# Substitutions in a nanobody designed against a DUF4258 protein

The starting design is a 118-residue nanobody that meets a DUF4258 domain-containing protein from Mesorhizobium through all three CDR loops and part of its framework.

Target sequence: MVRGCDWPKGQATEEIRAIARSDSLTISYKRHAIERIAERNIIMGDVLYVLKTGFVHMEPMETTRAAYKKYAMEGLCPNGGNRTLRVIVVPEKAAVFLKIVSVMWVDEVSTRAGTLNGEDDE

Starting nanobody: QVQLQESGGGLVQAGGSLRLSCAASGSISSYFQVGWYRQAPGKEREFVAAINWLGGTAYADSVKGRFTISRDNAKNTVYLQMNSLKPEDTAVYYCAVFPLSPRLRFYWGQGTQVTVSS

A model of the two together, with the target as the first chain:
């Protein structure tokens, strides 16, 4: 049985919100995501807000672990002004778990600098 | 497990100052983002200020220039200096520790009341 989650983007929105709103939620962070949060002075409350209220607009992305997909959860947040925060997550529904792989402001993404292009699973 | 205890709240006249403290029973010196949130009666809990492990700070627009967050790693304590207080600042203030390390729980204090009279 596959331990990860493989949802179409519409279902992913609702599933990730449900995981994020659970009192049992456990979160982990890739090193890269920790660095981005600190470098950009991103408020963790805003990251959580986007996980609870945001939308998955992009198609699911592959990870290095075949049973798992990455999703880009995006939204406005209370302390982000008019900027859209994007939180890249790998969910595990049975464990009520989200792994935050990357965090970025969408307006800082460009063809040269902005990026979901690199896999940051490790 | 981290336990958080806020202190320093109280009643103060508008224009006055208070300093809140948040003492932790466990270490907060590593990859923790530490912050303050507040909740007024009938309102949702809202962000006030945060300090990250690199010393970077963030403030809600409503408190910028009036409030200063700081931390003392040796005392395992985070402070919120609140100057130029307004009646709108009246709320229960909560310390929050958000671990940026894998598989750590989110921790909240019990809260301390701040009341600003006109």

Both chains are numbered sequentially, without an antibody numbering scheme. The structures and all effects on binding described here are computed predictions, not laboratory measurements.

The nanobody's CDR2 lies against a target helix bearing Ile34 and Ala38. Gln33 of CDR1 hydrogen-bonds to the backbone of target Ile42 and Met44, while framework Phe47 rests on target Ile43 and Asn79. In CDR3, Phe98 and Phe106 meet target Met44, and Pro102 and Arg103 reach target Ser28 and Phe97, respectively. All substitutions are in the nanobody, and each design is compared with the reference, the best design up to that point.

## G56S + F98D

Combining G56S in CDR2 with F98D in CDR3 is predicted to diminish binding sharply. Originally Gly56 grazes target Asn41 and Phe98 covers target Met44, but the variant has no reliable pose. Burying a carboxylate beside methionine is probably costly, although the serine may also contribute.

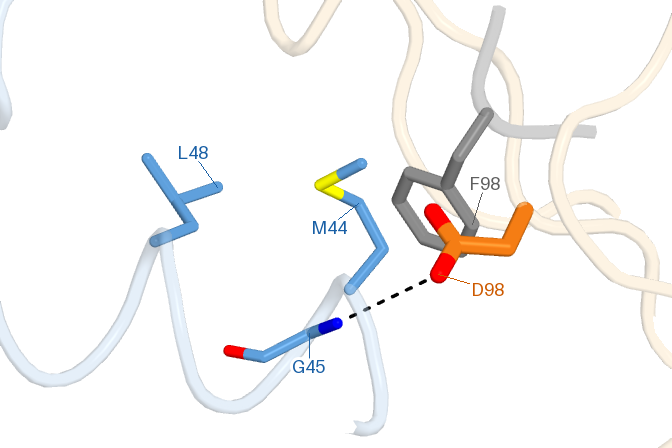
F98D beside target Met44, Gly45 and Leu48, with the old side chain gray, the new one orange and target residues blue. Dashes in these pictures mark polar contacts in a single prediction; the description keeps to bonds found in a majority of the models.

## L100Y

L100Y, in CDR3, underperforms in silico. Leu100 only brushes target Ile34, whereas tyrosine settles against it. The added contact does not explain the decline; perhaps a large, polar-tipped ring fits this nonpolar surface awkwardly.

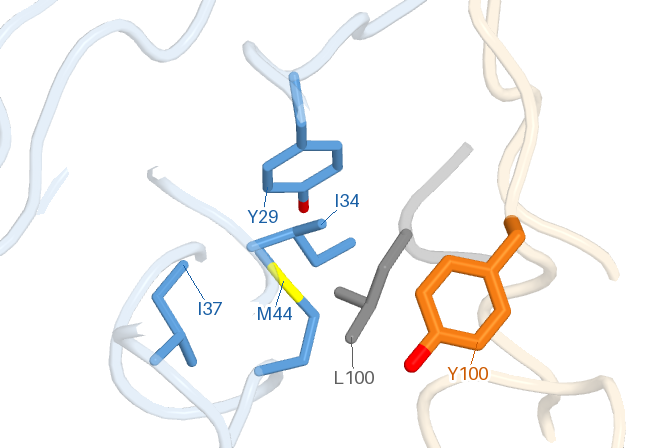
L100Y with target Tyr29, Ile34, Ile37 and Met44.

## Y31E + R103Q

With Y31E in CDR1 and R103Q in CDR3, the modelled interaction gets weaker. Neither residue at position 31 touches the target consistently. Arg103 lies against target Phe97, a contact the shorter, neutral glutamine loses. That loss is a plausible cause, though an indirect effect of Glu31 cannot be excluded.

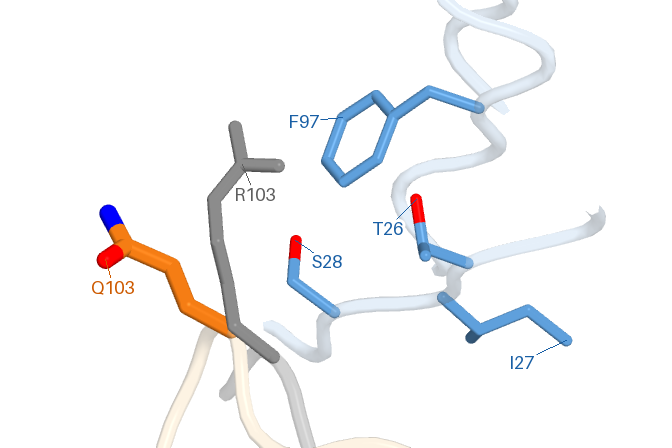
R103Q with target Thr26, Ile27, Ser28 and Phe97.

## G56S + F98R

The pairing of G56S with F98R is far less likely to bind, by the model. No dependable pose emerges to replace the one with Phe98 on target Met44 and Gly56 near target Asn41. Either charge at position 98 may suit that hydrophobic site poorly, but both designs also contain Ser56, which could alone account for their outcomes.

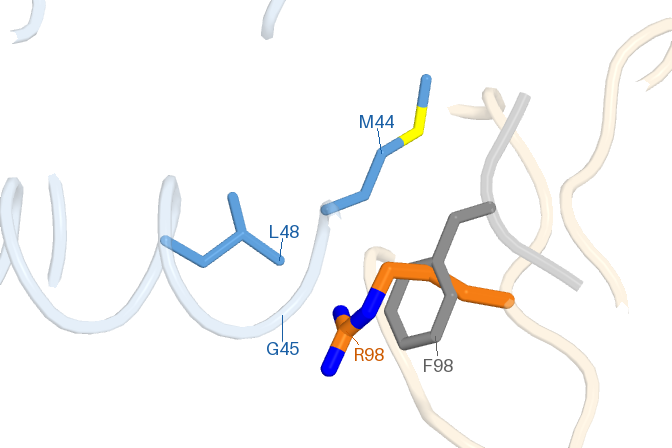
F98R with target Met44, Gly45 and Leu48.

## W53Y

The CDR2 substitution W53Y outperforms the starting design in silico and becomes the reference. Tyrosine keeps tryptophan's contacts with target Ile34 and Ala38. Elsewhere, nanobody Leu104 gains target Ile27 and Leu48, while Asn52 loses its hydrogen bond to target Asn41 and Ala58 leaves target Ile43. The smaller ring may let the nanobody settle differently, bringing CDR3 onto more hydrophobic surface.

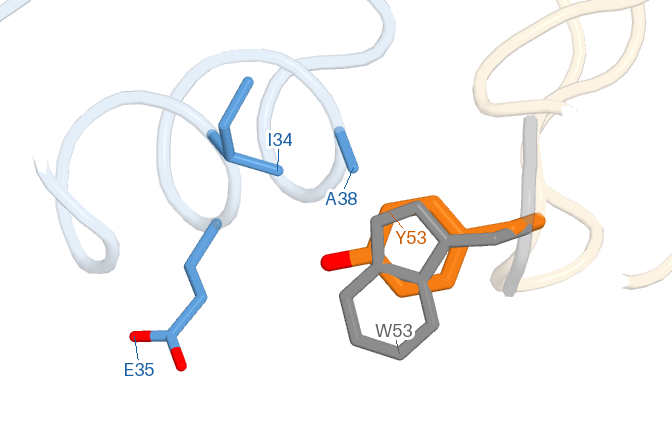
W53Y with target Ile34, Glu35 and Ala38.

## G56E + T57L

Changing adjacent CDR2 residues through G56E + T57L is predicted to diminish binding. Both originals barely reach target Asn41; now Glu56 rests on it and the Leu57 backbone hydrogen-bonds to it. Nanobody Leu104 also gains target Tyr29. However, Gln33 loses packing on target Ile43, Asn52 loses packing on target Ala38, and Pro102 gives up a backbone hydrogen bond with target Ile27. The local gains seem to cost a better overall fit.

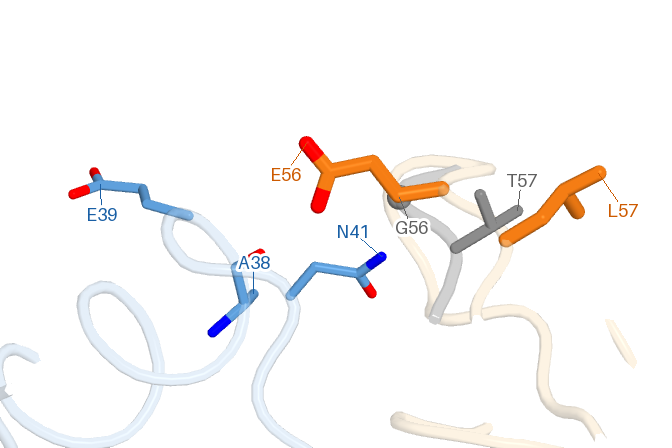
G56E + T57L with target Ala38, Glu39 and Asn41.

## F32K + L100Y

F32K in CDR1, together with L100Y, makes the modelled interaction much weaker. In the reference, Phe32 spans target Ile34, Ile37, Ala38 and Met44, but lysine retains only Ile34. Tyr100 also loses leucine's contact with Ile34, and the return of the earlier Asn52 and Ala58 contacts does not compensate. A charged chain is probably a poor cover for this hydrophobic patch, though L100Y was already unfavorable alone.

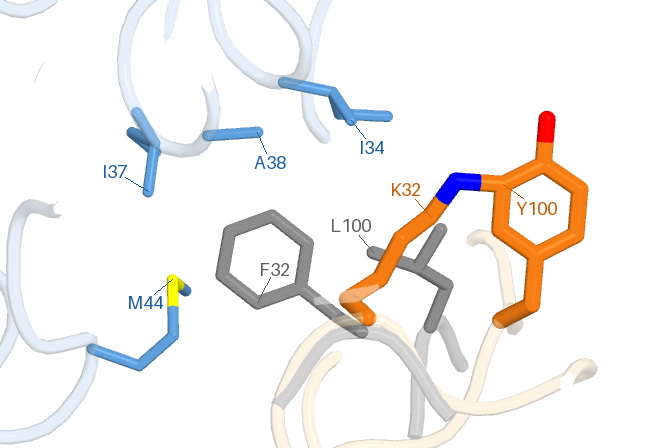
F32K + L100Y with target Ile34, Ile37, Ala38 and Met44.

## Q33N

Q33N, in CDR1, underperforms severely in silico. Gln33 lies on target Ile43 and hydrogen-bonds to the backbone of Ile42 and Met44; with asparagine, the complex cannot be placed confidently. The amide is preserved but the side chain is one methylene shorter, suggesting that reach matters here.

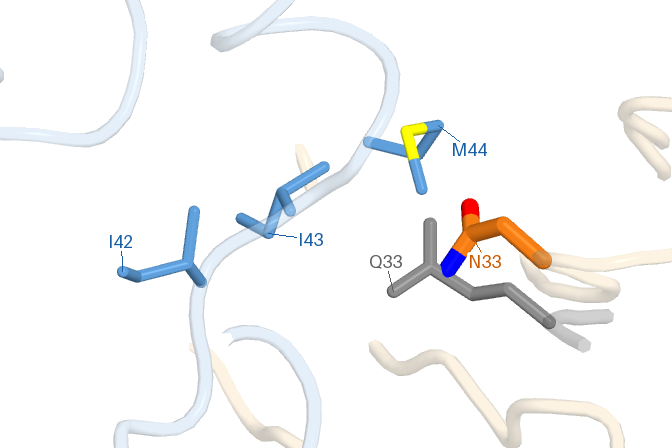
Q33N with target Ile42, Ile43 and Met44.

## L54Y + P102A

A design carrying L54Y in CDR2 and P102A in CDR3 is much less likely to bind, by the model. Tyr54 keeps leucine's contact with target Ala38, but neighboring Tyr53 loses its own. Ala102 merely skims target Thr26 and Ile27, without proline's backbone hydrogen bond to Ile27. Although Asn52 regains its bond to target Asn41, crowding in CDR2 or a looser CDR3 could outweigh it.

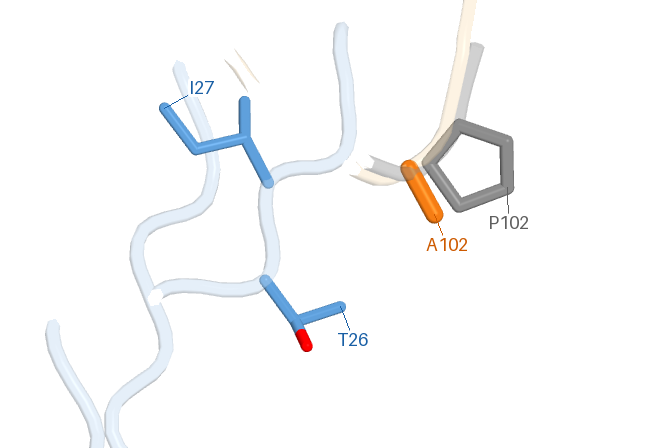
P102A with target Thr26 and Ile27.

## F98L

F98L is predicted to boost binding and joins W53Y in the reference. Leucine stays on target Met44, while nanobody Leu104 gains Met44 and Pro102 gains target Thr26. In exchange, Phe106 leaves Met44 and Gln33 loses its bond to the target Ile42 backbone. A smaller side chain that remains hydrophobic may allow CDR3 to sit more snugly.

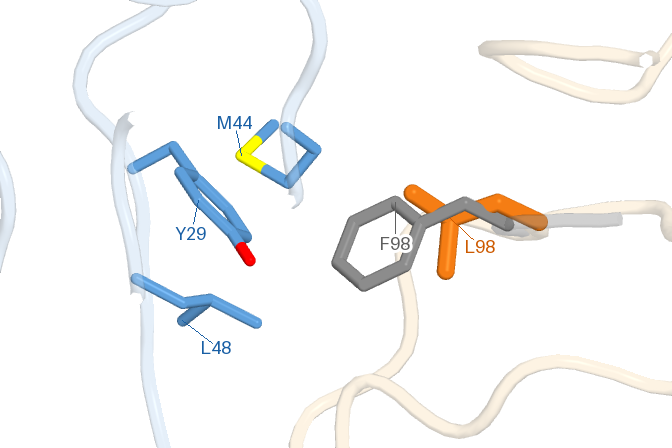
F98L with target Tyr29, Met44 and Leu48.

## P102G

The modelled interaction gets far weaker with P102G. Glycine preserves the backbone hydrogen bond with target Ile27 but loses proline's contact with Thr26. Nanobody Leu54, Leu100 and Leu104 also part from target Glu39, Tyr29 and Met44, respectively, although Ala58 regains Ile43. Proline's ring probably supplies both packing and loop rigidity, which would fit the alanine result too.

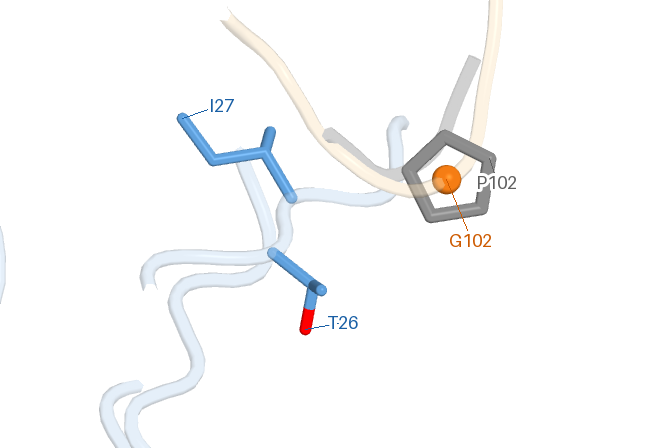
P102G with target Thr26 and Ile27.

## T57K

T57K, in CDR2, leaves predicted binding essentially unchanged and is not retained. In the current reference, the Thr57 backbone hydrogen-bonds to target Asn41, whereas Lys57 hardly touches it. This bond appears to contribute little.

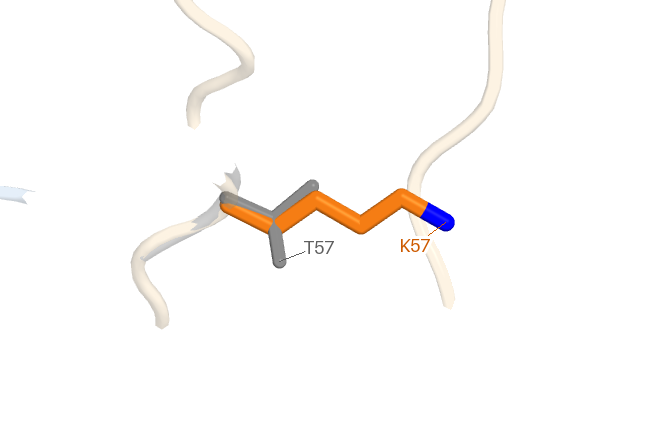
T57K, with no target residue close enough to be drawn.

## Q33E + F106W

Q33E in CDR1 with F106W in CDR3 outperforms the reference in silico, and both are carried forward. Glutamate matches glutamine's length, keeping the contact with target Ile43 and the hydrogen bond to the Met44 backbone. Where Phe106 only grazes target Gly45, tryptophan covers Met44, Gly45 and Leu48. Its broader ring plausibly exploits the flat helix surface at glycine, but neither substitution is tested alone.

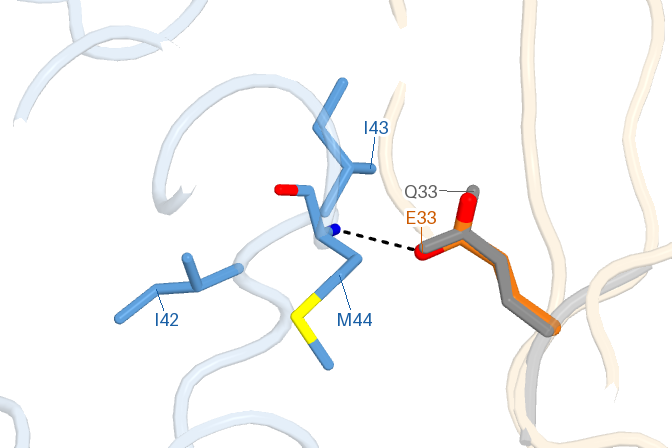
Q33E with target Ile42, Ile43 and Met44.

## F32M + L100I

F32M + L100I is less likely to bind, by the model. Met32 keeps target Ile34 and Met44 and adds Tyr29, but loses phenylalanine's contacts with Ile37 and Ala38. Ile100 barely reaches Ile34, where leucine engaged both Ile34 and Tyr29. Pro102 also leaves target Thr26, and Arg103 loses a hydrogen bond to the target Asp23 backbone. Both replacements are hydrophobic, so shape seems to matter as well.

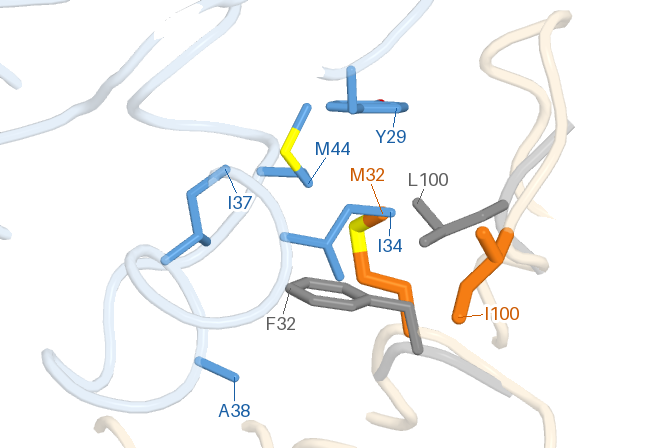
F32M + L100I with target Tyr29, Ile34, Ile37, Ala38 and Met44.

## G56D

G56D alone is predicted to diminish binding greatly. Gly56 makes only a glancing contact with target Asn41, yet aspartate leaves no trustworthy pose. Every design replacing this glycine has fared worse, so the CDR2 turn may need its backbone freedom or small size.

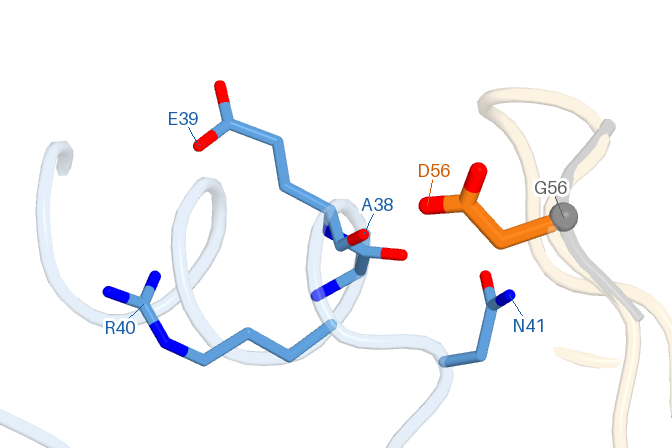
G56D laid onto the earlier design's pose, with target Ala38, Glu39, Arg40 and Asn41.

## F32V + L98I

The modelled interaction weakens with F32V + L98I. Ile98 still meets target Met44, but Val32 retains only Ile34 from the patch phenylalanine covered. CDR3 rearranges: the Ser101 and Pro102 backbones bond to target Tyr29 and Arg103 meets Thr26, while Leu100 leaves Tyr29 and Pro102 loses Thr26 and Ile27. Valine is probably too small, although branching at position 98 may also matter.

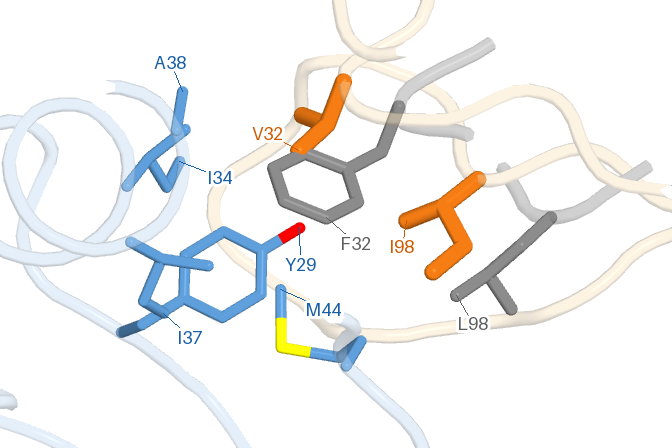
F32V + L98I with target Tyr29, Ile34, Ile37, Ala38 and Met44.

## R103P

R103P underperforms in silico. Arginine's hydrogen bond to the target Asp23 backbone disappears, and proline only brushes Thr26 and Ile27. Nanobody Leu100 trades packing on target Tyr29 and Ile34 for a backbone bond to Tyr29, Pro102 shifts from Thr26 to Ser28, and Leu104 gains Tyr29. As with glutamine, arginine's lost reach may be responsible, here perhaps compounded by a reshaped loop.

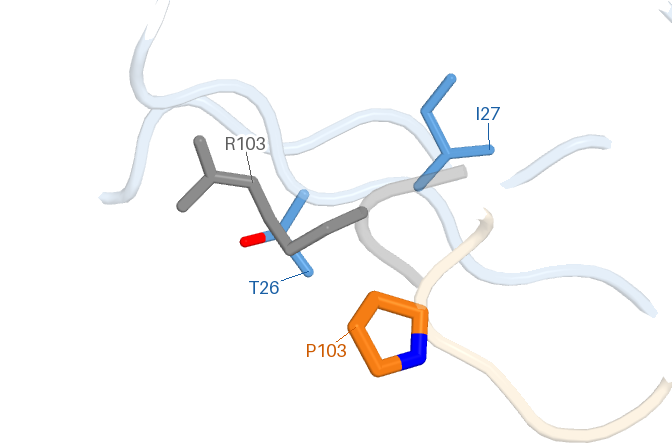
R103P and target Thr26 and Ile27, with the old binder laid onto the new pose.

## What the predictions favor

The best design carries Q33E + W53Y + F98L + F106W. It has a confidently modelled interface and is predicted to bind far better than the start.

Final nanobody: QVQLQESGGGLVQAGGSLRLSCAASGSISSYFEVGWYRQAPGKEREFVAAINYLGGTAYADSVKGRFTISRDNAKNTVYLQMNSLKPEDTAVYYCAVLPLSPRLRWYWGQGTQVTVSS

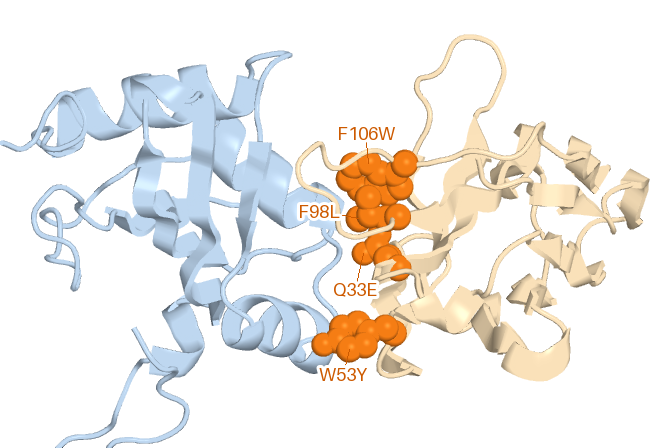
The final complex, with the target pale blue, the binder pale orange and side chains differing from the start as orange spheres.

The predictions favor well-fitted hydrophobic cover of the target's helices. Nanobody Phe32 spans target Ile34, Ile37, Ala38 and Met44, with Tyr53 and Leu54 alongside on Ala38 and Leu100 bridging Tyr29 and Ile34. Leu98, Leu104 and Trp106 surround target Met44, and Phe47 supports the neighboring Ile43. Larger is not always preferred: tyrosine surpasses tryptophan at position 53, and leucine surpasses phenylalanine at 98.

Backbone hydrogen bonds complete the modelled interface. Nanobody position 33 favors the length of glutamine or glutamate for reaching target Met44, and Asn52 bonds to target Ala38. Rigid Pro102 sits against the target strand at Thr26 and Ile27, with the long Arg103 extending to Asp23.

The models argue against shortening residue 33 or replacing Gly56, Leu100, Pro102 or Arg103. Charged or smaller residues at 32 and charges at 98 also look unfavorable, although these appear only in combined substitutions. Position 57 tolerates lysine, but added contacts around target Asn41 show no sign of repaying losses on the hydrophobic surface.